The target is a glutaredoxin family protein from Sessilibacter corallicola.

Target sequence: MSGNKQLILFTTVGCTLCNKAKIELWPVLSEFGLTLVEYDIIDSEVLTPLLATRIPAIALNSNLLDAHYLDDLVDSLPVNQSSELTPETPKIPPQLAEQMMCWPFATADVSAWIKSLKSL

Starting minibinder sequence: SKDHRNLALFAAFRRAIEKMMKNRKKHKKNWKKLKAAYLKTIEKFADLDDETAKAFVKEMYKILGL

The predicted pose of the binder on its target:
């Protein structure tokens, strides 16, 4: 991984927990030499429904914001989100879920999560 | 508390739904899947058991033509 690694914070207007998230993330940015990139989920028609109930959420520098990746992500969604699935949120494809950490999280949790991703 | 956070989130989500409806033709083959994902999230807001969320959900259903 290059030294220009980015940590993406998924947010939107009115996300008061996102301020708490930034407080927890600050020491992690220093520890790993990361740049925080705040992404407003409303800018993506795909990410909005998937993340609206999960923000604040974070991901490491990934293809999550790539338009081709997002188109493929929509292709993988079920046509019918049946009542047999838990109604908590729209189903998130595993490749998206494995790249993210959703609130709540503390500094130590994020640090451990990043270390686990690098060891893989 | 949650009511104030929800109002701002609801306004943003409303704008996202309106933008999605305007871009409907661009999603042609994936339209049903994308609409289903938005409906699932709207149903989550209905579970909040507050009057602001219930009013928002009713408005979103009208915009989606349901």
């Amino acid at each position: 991984m290059s030294g220009n690694k980015q940590l993406i914070l998924f947010t939107t207007v009115g996300c008061t927990l996102c301020n708490k998230a930034k407080i927890e993330l600050w020491p992690v940015l220093s520890e790993f030499g990361l740049t925080l990139v705040e992404y407003d989920i409303i800018d993506s028609e795909v990410l909005t429904p998937l993340l609206a109930t999960r923000i604040p959420a974070i991901a490491l520098n990934s293809n999550l914001l790539d338009a081709h990746y997002l188109d493929d992500l929509v292709d993988s969604l079920p046509v019918n989100q049946s009542s047999e699935l838990t109604p908590e949120t729209p189903k998130i494809p595993p490749q998206l879920a494995e790249q993210m950490m959703c609130w709540p999280f503390a500094t130590a949790d994020v640090s451990a999560w990043i270390k686990s991703l690098k060891s893989l | 508390s949650k009511d104030h956070r929800n109002l701002a989130l609801f306004a943003a989500f409303r704008r996202a739904i309106e933008k999605m409806m305007k871009n409907r033709k661009k999603h042609k083959k994936n339209w049903k899947k994308l609409k289903a994902a938005y409906l699932k999230t709207i149903e989550k807001f209905a579970d909040l058991d507050d009057e602001t969320a219930k009013a928002f959900v009713k408005e979103m259903y009208k915009i989606l033509g349901l």

All structures and binding effects here are model predictions, and experiments might show otherwise.

The first mutant of the binder is H27->D + F45->L. In helix 1, H27 lies against target E45 and hydrogen-bonds to it; in helix 2, F45 rests on target T53. Relative to the starting design, the pair is predicted to strongly disfavor complex formation. No reliable binding mode emerges. An aspartate facing target E45 probably replaces a hydrogen bond with charge repulsion, although the leucine may share the blame.

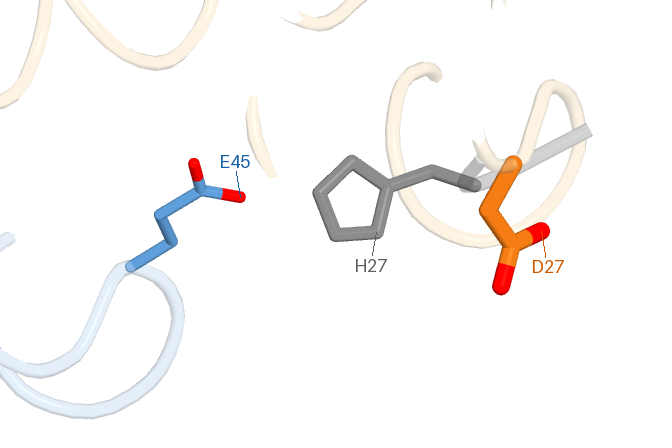
H27->D beside target E45, with the old side chain in gray, the new one in orange and the target in blue. Only one of the repeated predictions is pictured each time, with dashes for its possible hydrogen bonds; the text counts only contacts that most of the models share.

N30->R + T41->V alters helix 2, where N30 touches target V74 and hydrogen-bonds to target D75, and T41 bonds to the backbone of target P49. The computed effect on binding is favorable, and this mutant becomes the incumbent, the design on which further substitutions are made. R30 keeps the contact with target V74 and forms salt bridges to target D71 and D75, while V41 settles against target P49 and A52. Both charge pairing and nonpolar packing plausibly contribute.

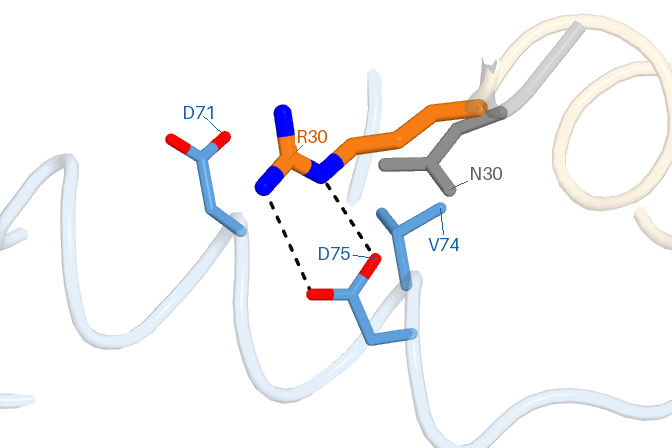
N30->R with target D71, V74 and D75.

R30->N + L34->V takes that bridging arginine back to asparagine and shortens a helix 2 leucine that grazes target E45, V46, P49 and V74. Upon these substitutions, the complex is expected to form far less readily. The binder cannot be placed with confidence. Removing the salt bridges is a likely cause, perhaps compounded by valine's shorter reach and weaker preference for helices.

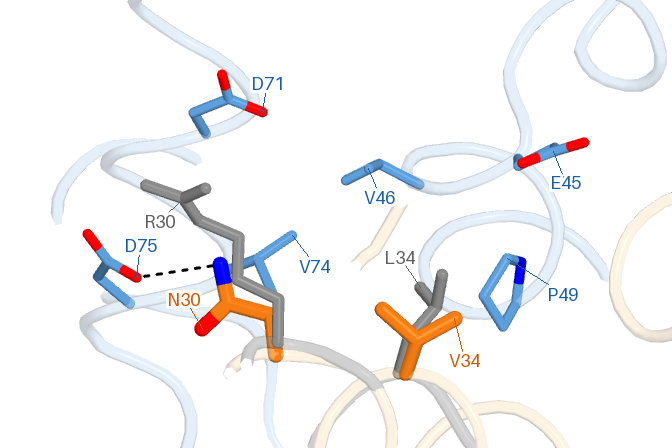
R30->N + L34->V with target E45, V46, P49, D71, V74 and D75.

In R5->K + A8->I, the original loop arginine brushes target G14 and T16, and the helix 1 alanine brushes target V13 and G14. Against the incumbent, the mutant loses heavily on predicted affinity. I8 packs against target V13 and G14, but binder K19, N23 and H27 each lose an interaction with target E45. Added bulk at one end of the helix may disturb its seating farther along.

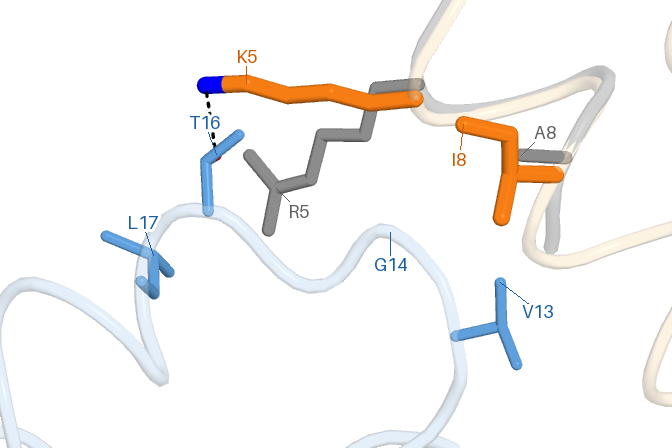
R5->K + A8->I with target V13, G14, T16 and L17.

K19->M + E43->N replaces a helix 1 lysine lying against target E45 and a helix 2 glutamate with no persistent target partner. Relative to the incumbent, the modelled changes seem to disfavor complex formation. M19 only skims target E45, and N43 remains unengaged. Methionine has roughly lysine's length without its charge, suggesting that attraction to the target's glutamate matters.

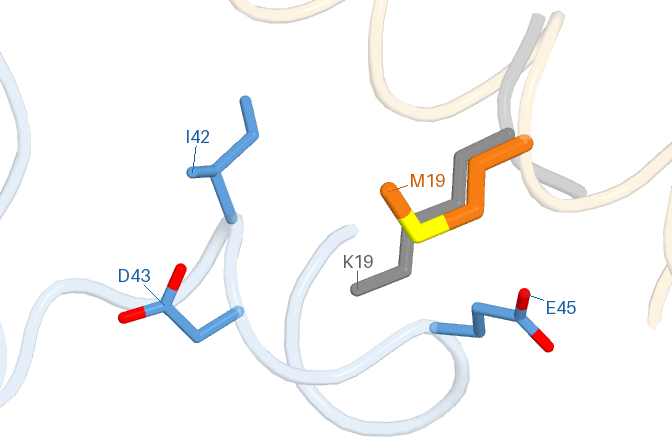
K19->M with target I42, D43 and E45.

A12->L + H27->R changes two helix 1 residues: A12, in slight contact with target T12, V13 and I42, and H27, hydrogen-bonded to target E45. The predicted verdict on binding is unfavorable. L12 reaches target T12, I41, I42, T48 and A52, and binder L34 meets target E45. However, R27 finds no lasting partner, and binder K19 and N23 let go of that glutamate. The new packing apparently fails to repay the lost polar interactions.

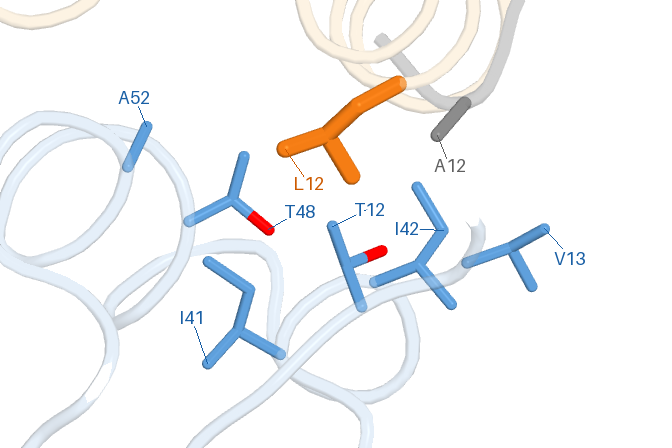
A12->L with target T12, V13, I41, I42, T48 and A52.

K19->L + K32->L exchanges two lysines, the first touching target E45 and the second, in helix 2, lacking a regular target contact. With these substitutions, the modelled complex forms less readily. The binder shifts: L19 is disengaged, L32 meets target V79, and R30 gains a salt bridge to target E45. Binder N23 loses that glutamate, and binder A16 leaves target I42. As with methionine, an uncharged residue 19 may anchor helix 1 less well.

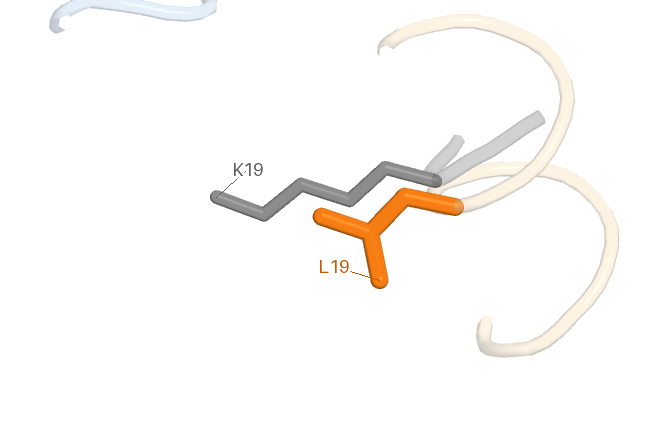
K19->L, with the old binder laid onto the new pose and no target residue near enough to draw.

K19->R + E43->F again varies the lysine beside target E45 and the binder's unengaged glutamate. Against the incumbent, this mutant roughly ties on predicted affinity and is not retained. R19 stays against target E45 and adds a hydrogen bond to the backbone of target I42, while F43 touches target P87. Keeping the positive charge seems sufficient at binder position 19, and the extra contacts bring no evident gain.

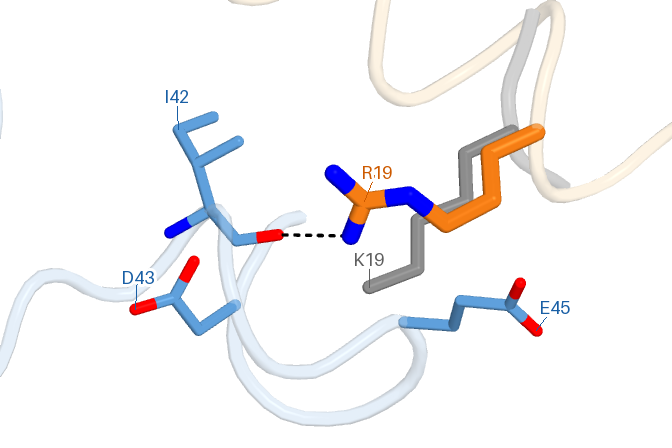
K19->R with target I42, D43 and E45.

F13->L + H27->K replaces the helix 1 ring that covers target T48 and A52, together with the histidine bonded to target E45. Relative to the incumbent, the pair is predicted to disfavor association. L13 only grazes target I42 and T48, and K27 holds no stable contact. Packing also lapses between binder A16, N23 and R30 and target I42, E45 and D71, respectively. Leucine may underfill the patch, and positive charge alone appears not to replace histidine.

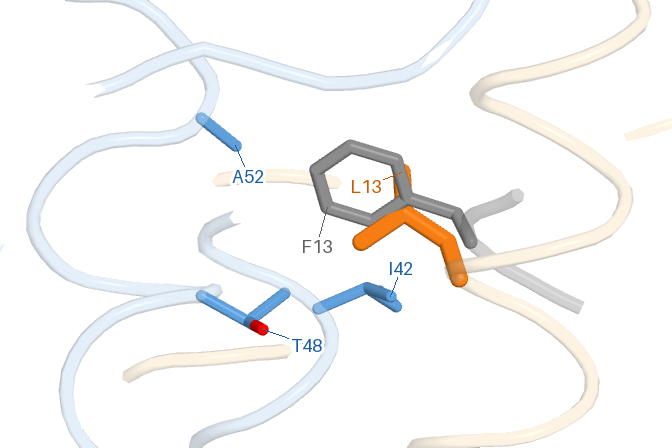
F13->L with target I42, T48 and A52.

R30->Q + E43->H alters the arginine paired with target D71 and D75 and the free glutamate of helix 2. Evaluated computationally for binding, the mutant is strongly unfavorable. It has no dependable docked arrangement. Glutamine can donate hydrogen bonds but cannot form salt bridges, making binder position 30 the likelier source of the loss.

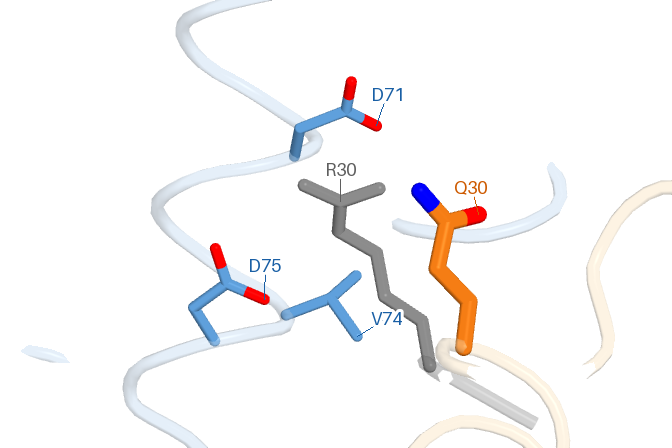
R30->Q laid onto the earlier design's pose, with target D71, V74 and D75.

Y38->N + V41->I lies in the middle of helix 2. Y38 hydrogen-bonds to the backbone of target E45 and packs against target E45, T48 and P49, while V41 touches target P49 and A52. After these substitutions, the complex is predicted to form much less readily. Its geometry is uncertain. Asparagine probably cannot supply the tyrosine's reach or flat surface, though crowding by isoleucine is also possible.

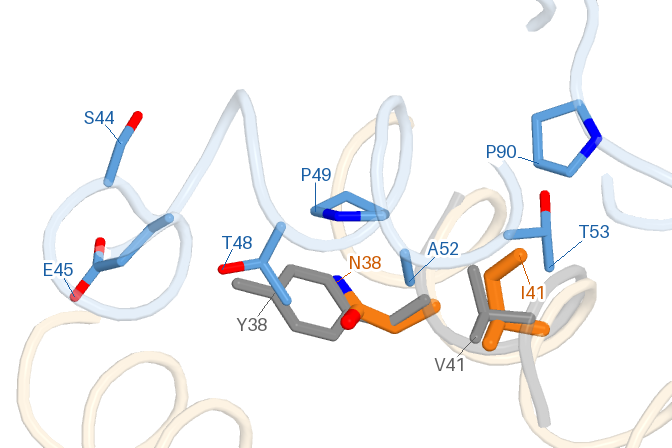
Y38->N + V41->I with target S44, E45, T48, P49, A52, T53 and P90.

R5->Y + M20->F puts aromatic rings at two lightly engaged sites: loop residue R5, near target G14 and T16, and helix 1 residue M20, near target E45. The mutant wins by a wide margin on predicted affinity and becomes the incumbent. Direct contacts do not explain this, since Y5 has no consistent target partner and F20 only brushes target E45. Elsewhere, binder H4 gains target L17, and binder N6 and L9 engage target G14, while binder F13, K33 and Y38 each shed a contact. The rings may help indirectly by positioning the binder's N-terminal segment.

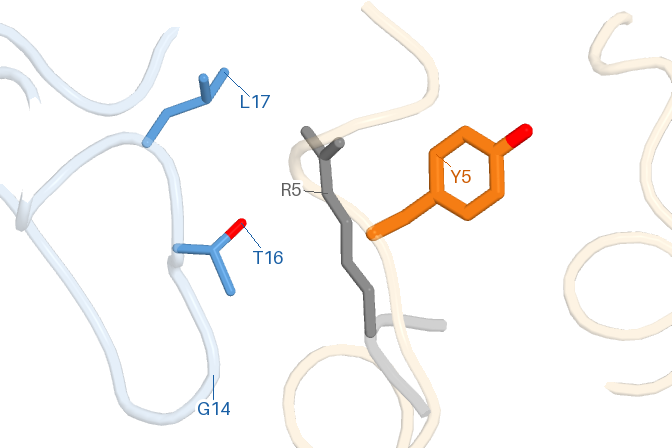
R5->Y with target G14, T16 and L17.

D3->N + Y38->I changes a loop aspartate whose backbone hydrogen-bonds to target T16, and the tyrosine that bonds to the backbone of target E45 while covering target T48 and P49. Relative to the new incumbent, the pair is expected to sharply disfavor complex formation. No convincing placement is found. Isoleucine is hydrophobic but has neither ring nor hydroxyl, so nonpolar character alone is probably insufficient at binder position 38.

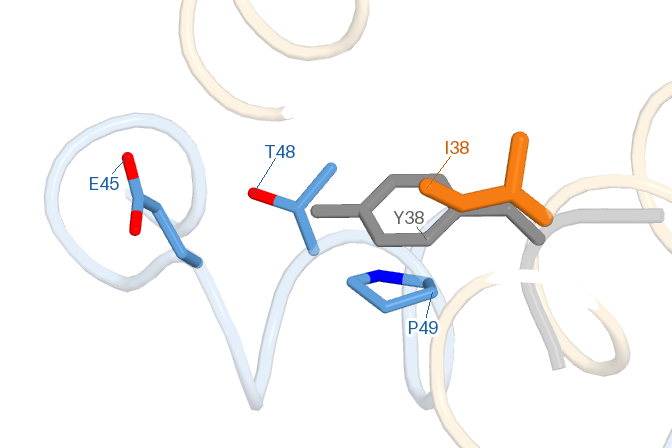
Y38->I with target E45, T48 and P49.

R15->Q + K26->N neutralizes two helix 1 residues that lightly touch target I42 and E45, respectively. The computed effect on binding is about neutral, and the incumbent stays. Q15 still skims target I42, N26 has no lasting contact, and binder V41 picks up target P90. These peripheral charges appear to contribute little.

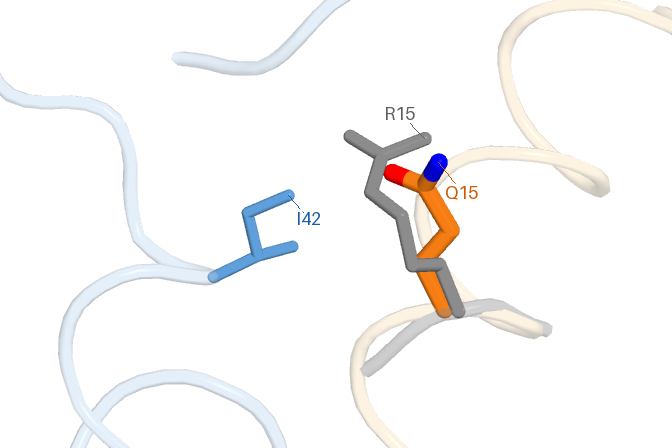
R15->Q with target I42.

A16->E + E43->I replaces a helix 1 alanine seated on target I42 and the unpartnered helix 2 glutamate. Upon this change, the modelled complex forms far less readily. The binder adopts no well-defined position. Since a hydrophobic residue 43 is tolerated in an earlier mutant, the more probable fault is a larger, charged side chain pressed against the target's isoleucine.

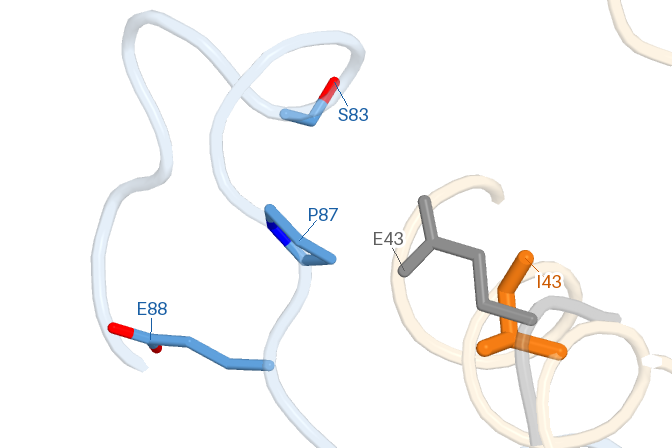
E43->I laid onto the earlier design's pose, with target S83, P87 and E88.

D3->N + A12->F alters the loop residue bonded through its backbone to target T16 and the alanine bordering target T12, V13 and I42. Against the incumbent, the mutant loses on computed affinity. F12 spreads over target T12, I41, I42 and T48, and binder F13 and K19 each gain a contact. However, N3 disengages, binder H4 leaves target L17, and binder N6 and L9 leave target G14. As with leucine, bulk at position 12 may buy local packing at the expense of contacts elsewhere.

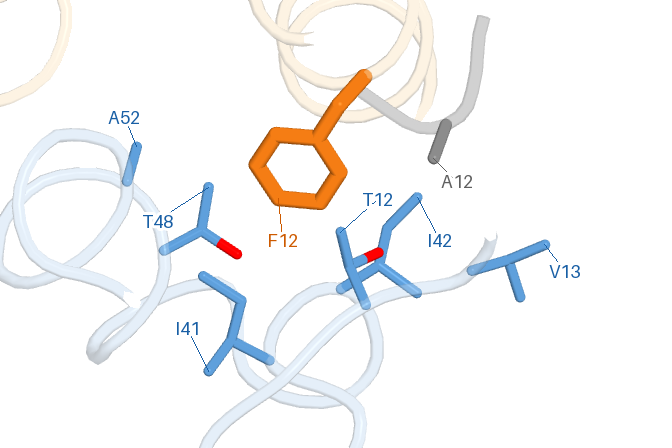
A12->F with target T12, V13, I41, I42, T48 and A52.

R30->N + K40->P exchanges the arginine bridging target D71 and D75 and a helix 2 lysine resting on target P90. Relative to the incumbent, these substitutions are predicted to greatly disfavor association. N30 touches target V74 and hydrogen-bonds to target D75, but the salt bridges are gone. P40 meets target T89 and P90, while binder F13 loses target T12 and binder K33 loses target V74. Both the missing charge and proline's tendency to break helices could be responsible.

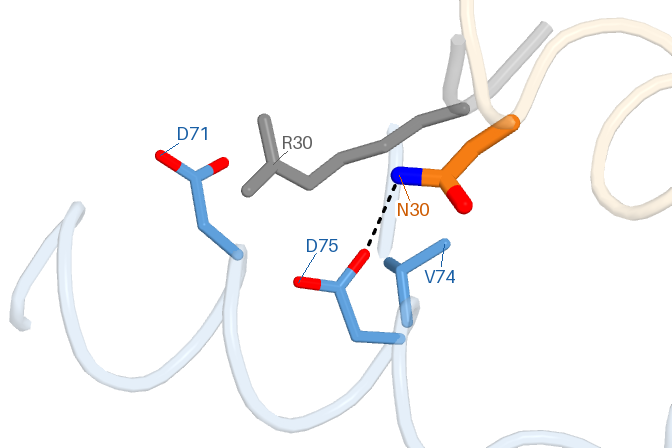
R30->N with target D71, V74 and D75.

F13->L + Y38->D replaces one ring in each helix. F13 now lies on target T12 and A52, and Y38 covers target T48 and P49 while bonding to the backbone of target E45. The predicted effect on binding is highly unfavorable. No trustworthy bound structure results. The mutant probably gives up much of its central packing while bringing a negative charge near the target's glutamate.

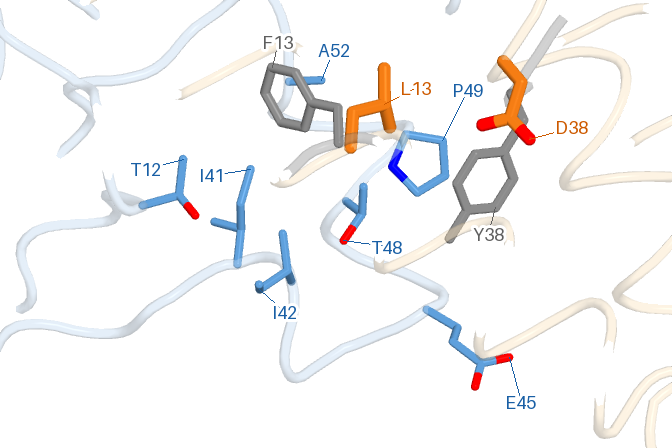
F13->L + Y38->D laid onto the earlier design's pose, with target T12, I41, I42, E45, T48, P49 and A52.

A8->E + L9->A sits early in helix 1, where A8 grazes target V13 and G14 and L9 rests on target G14. With these substitutions, the complex is predicted to form more readily, and the mutant becomes the incumbent. E8 packs against target V13, and A9 retains target G14. Binder H4 gains backbone hydrogen bonds to target T16, and binder Y5 reaches target C15, although binder N6, F13 and F45 each give up an interaction. A smaller residue 9 may let the loop approach more closely, but its effect cannot be separated from that of E8.

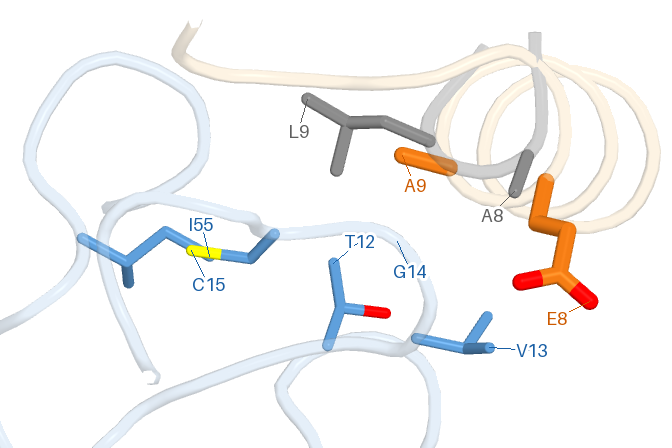
A8->E + L9->A with target T12, V13, G14, C15 and I55.

This mutant is the best design overall and is predicted to bind far better than the start. It carries R5->Y + A8->E + L9->A + M20->F + N30->R + T41->V.

Final sequence: SKDHYNLEAFAAFRRAIEKFMKNRKKHKKRWKKLKAAYLKVIEKFADLDDETAKAFVKEMYKILGL

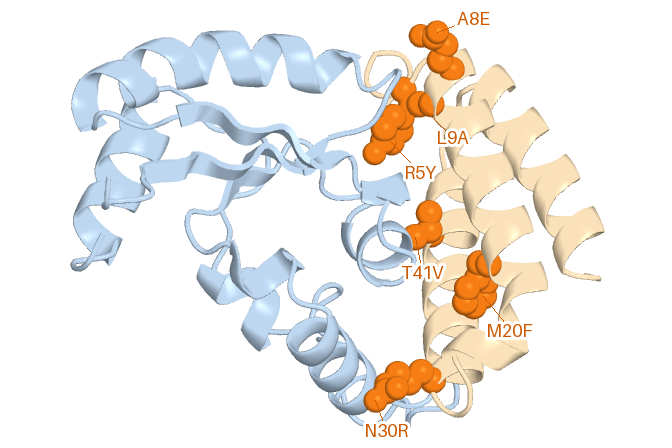
The whole final complex, with the target in pale blue, the binder in pale orange and side chains that differ from the start as orange spheres.

The predictions favor a binder with a closely packed center and specific polar contacts around it. On helix 2, they favor arginine at 30 to pair with target D71 and D75, tyrosine at 38 to cover target T48 and P49 and bond to the backbone of target E45, and valine at 41 against target P49 and A52. On helix 1, they favor phenylalanine at 13 and alanines at 12 and 16 around target I42. Binder N23 and H27 supply hydrogen bonds to target E45, with lysine or arginine preferred nearby at 19. The binder's N-terminal loop lies along target G14 to L17, an arrangement that develops with the pairs Y5 plus F20 and E8 plus A9, whose members are not tested singly.

The same predictions argue against neutralizing binder positions 19 or 30, removing the rings at 13 or 38, placing acids at 16, 27 or 38, adding bulky hydrophobic residues at 8 or 12, and putting proline into helix 2, though each warning rests on paired substitutions. Extra local packing is not expected to help when it costs the binder its hold on target E45 or on the stretch from target G14 to L17.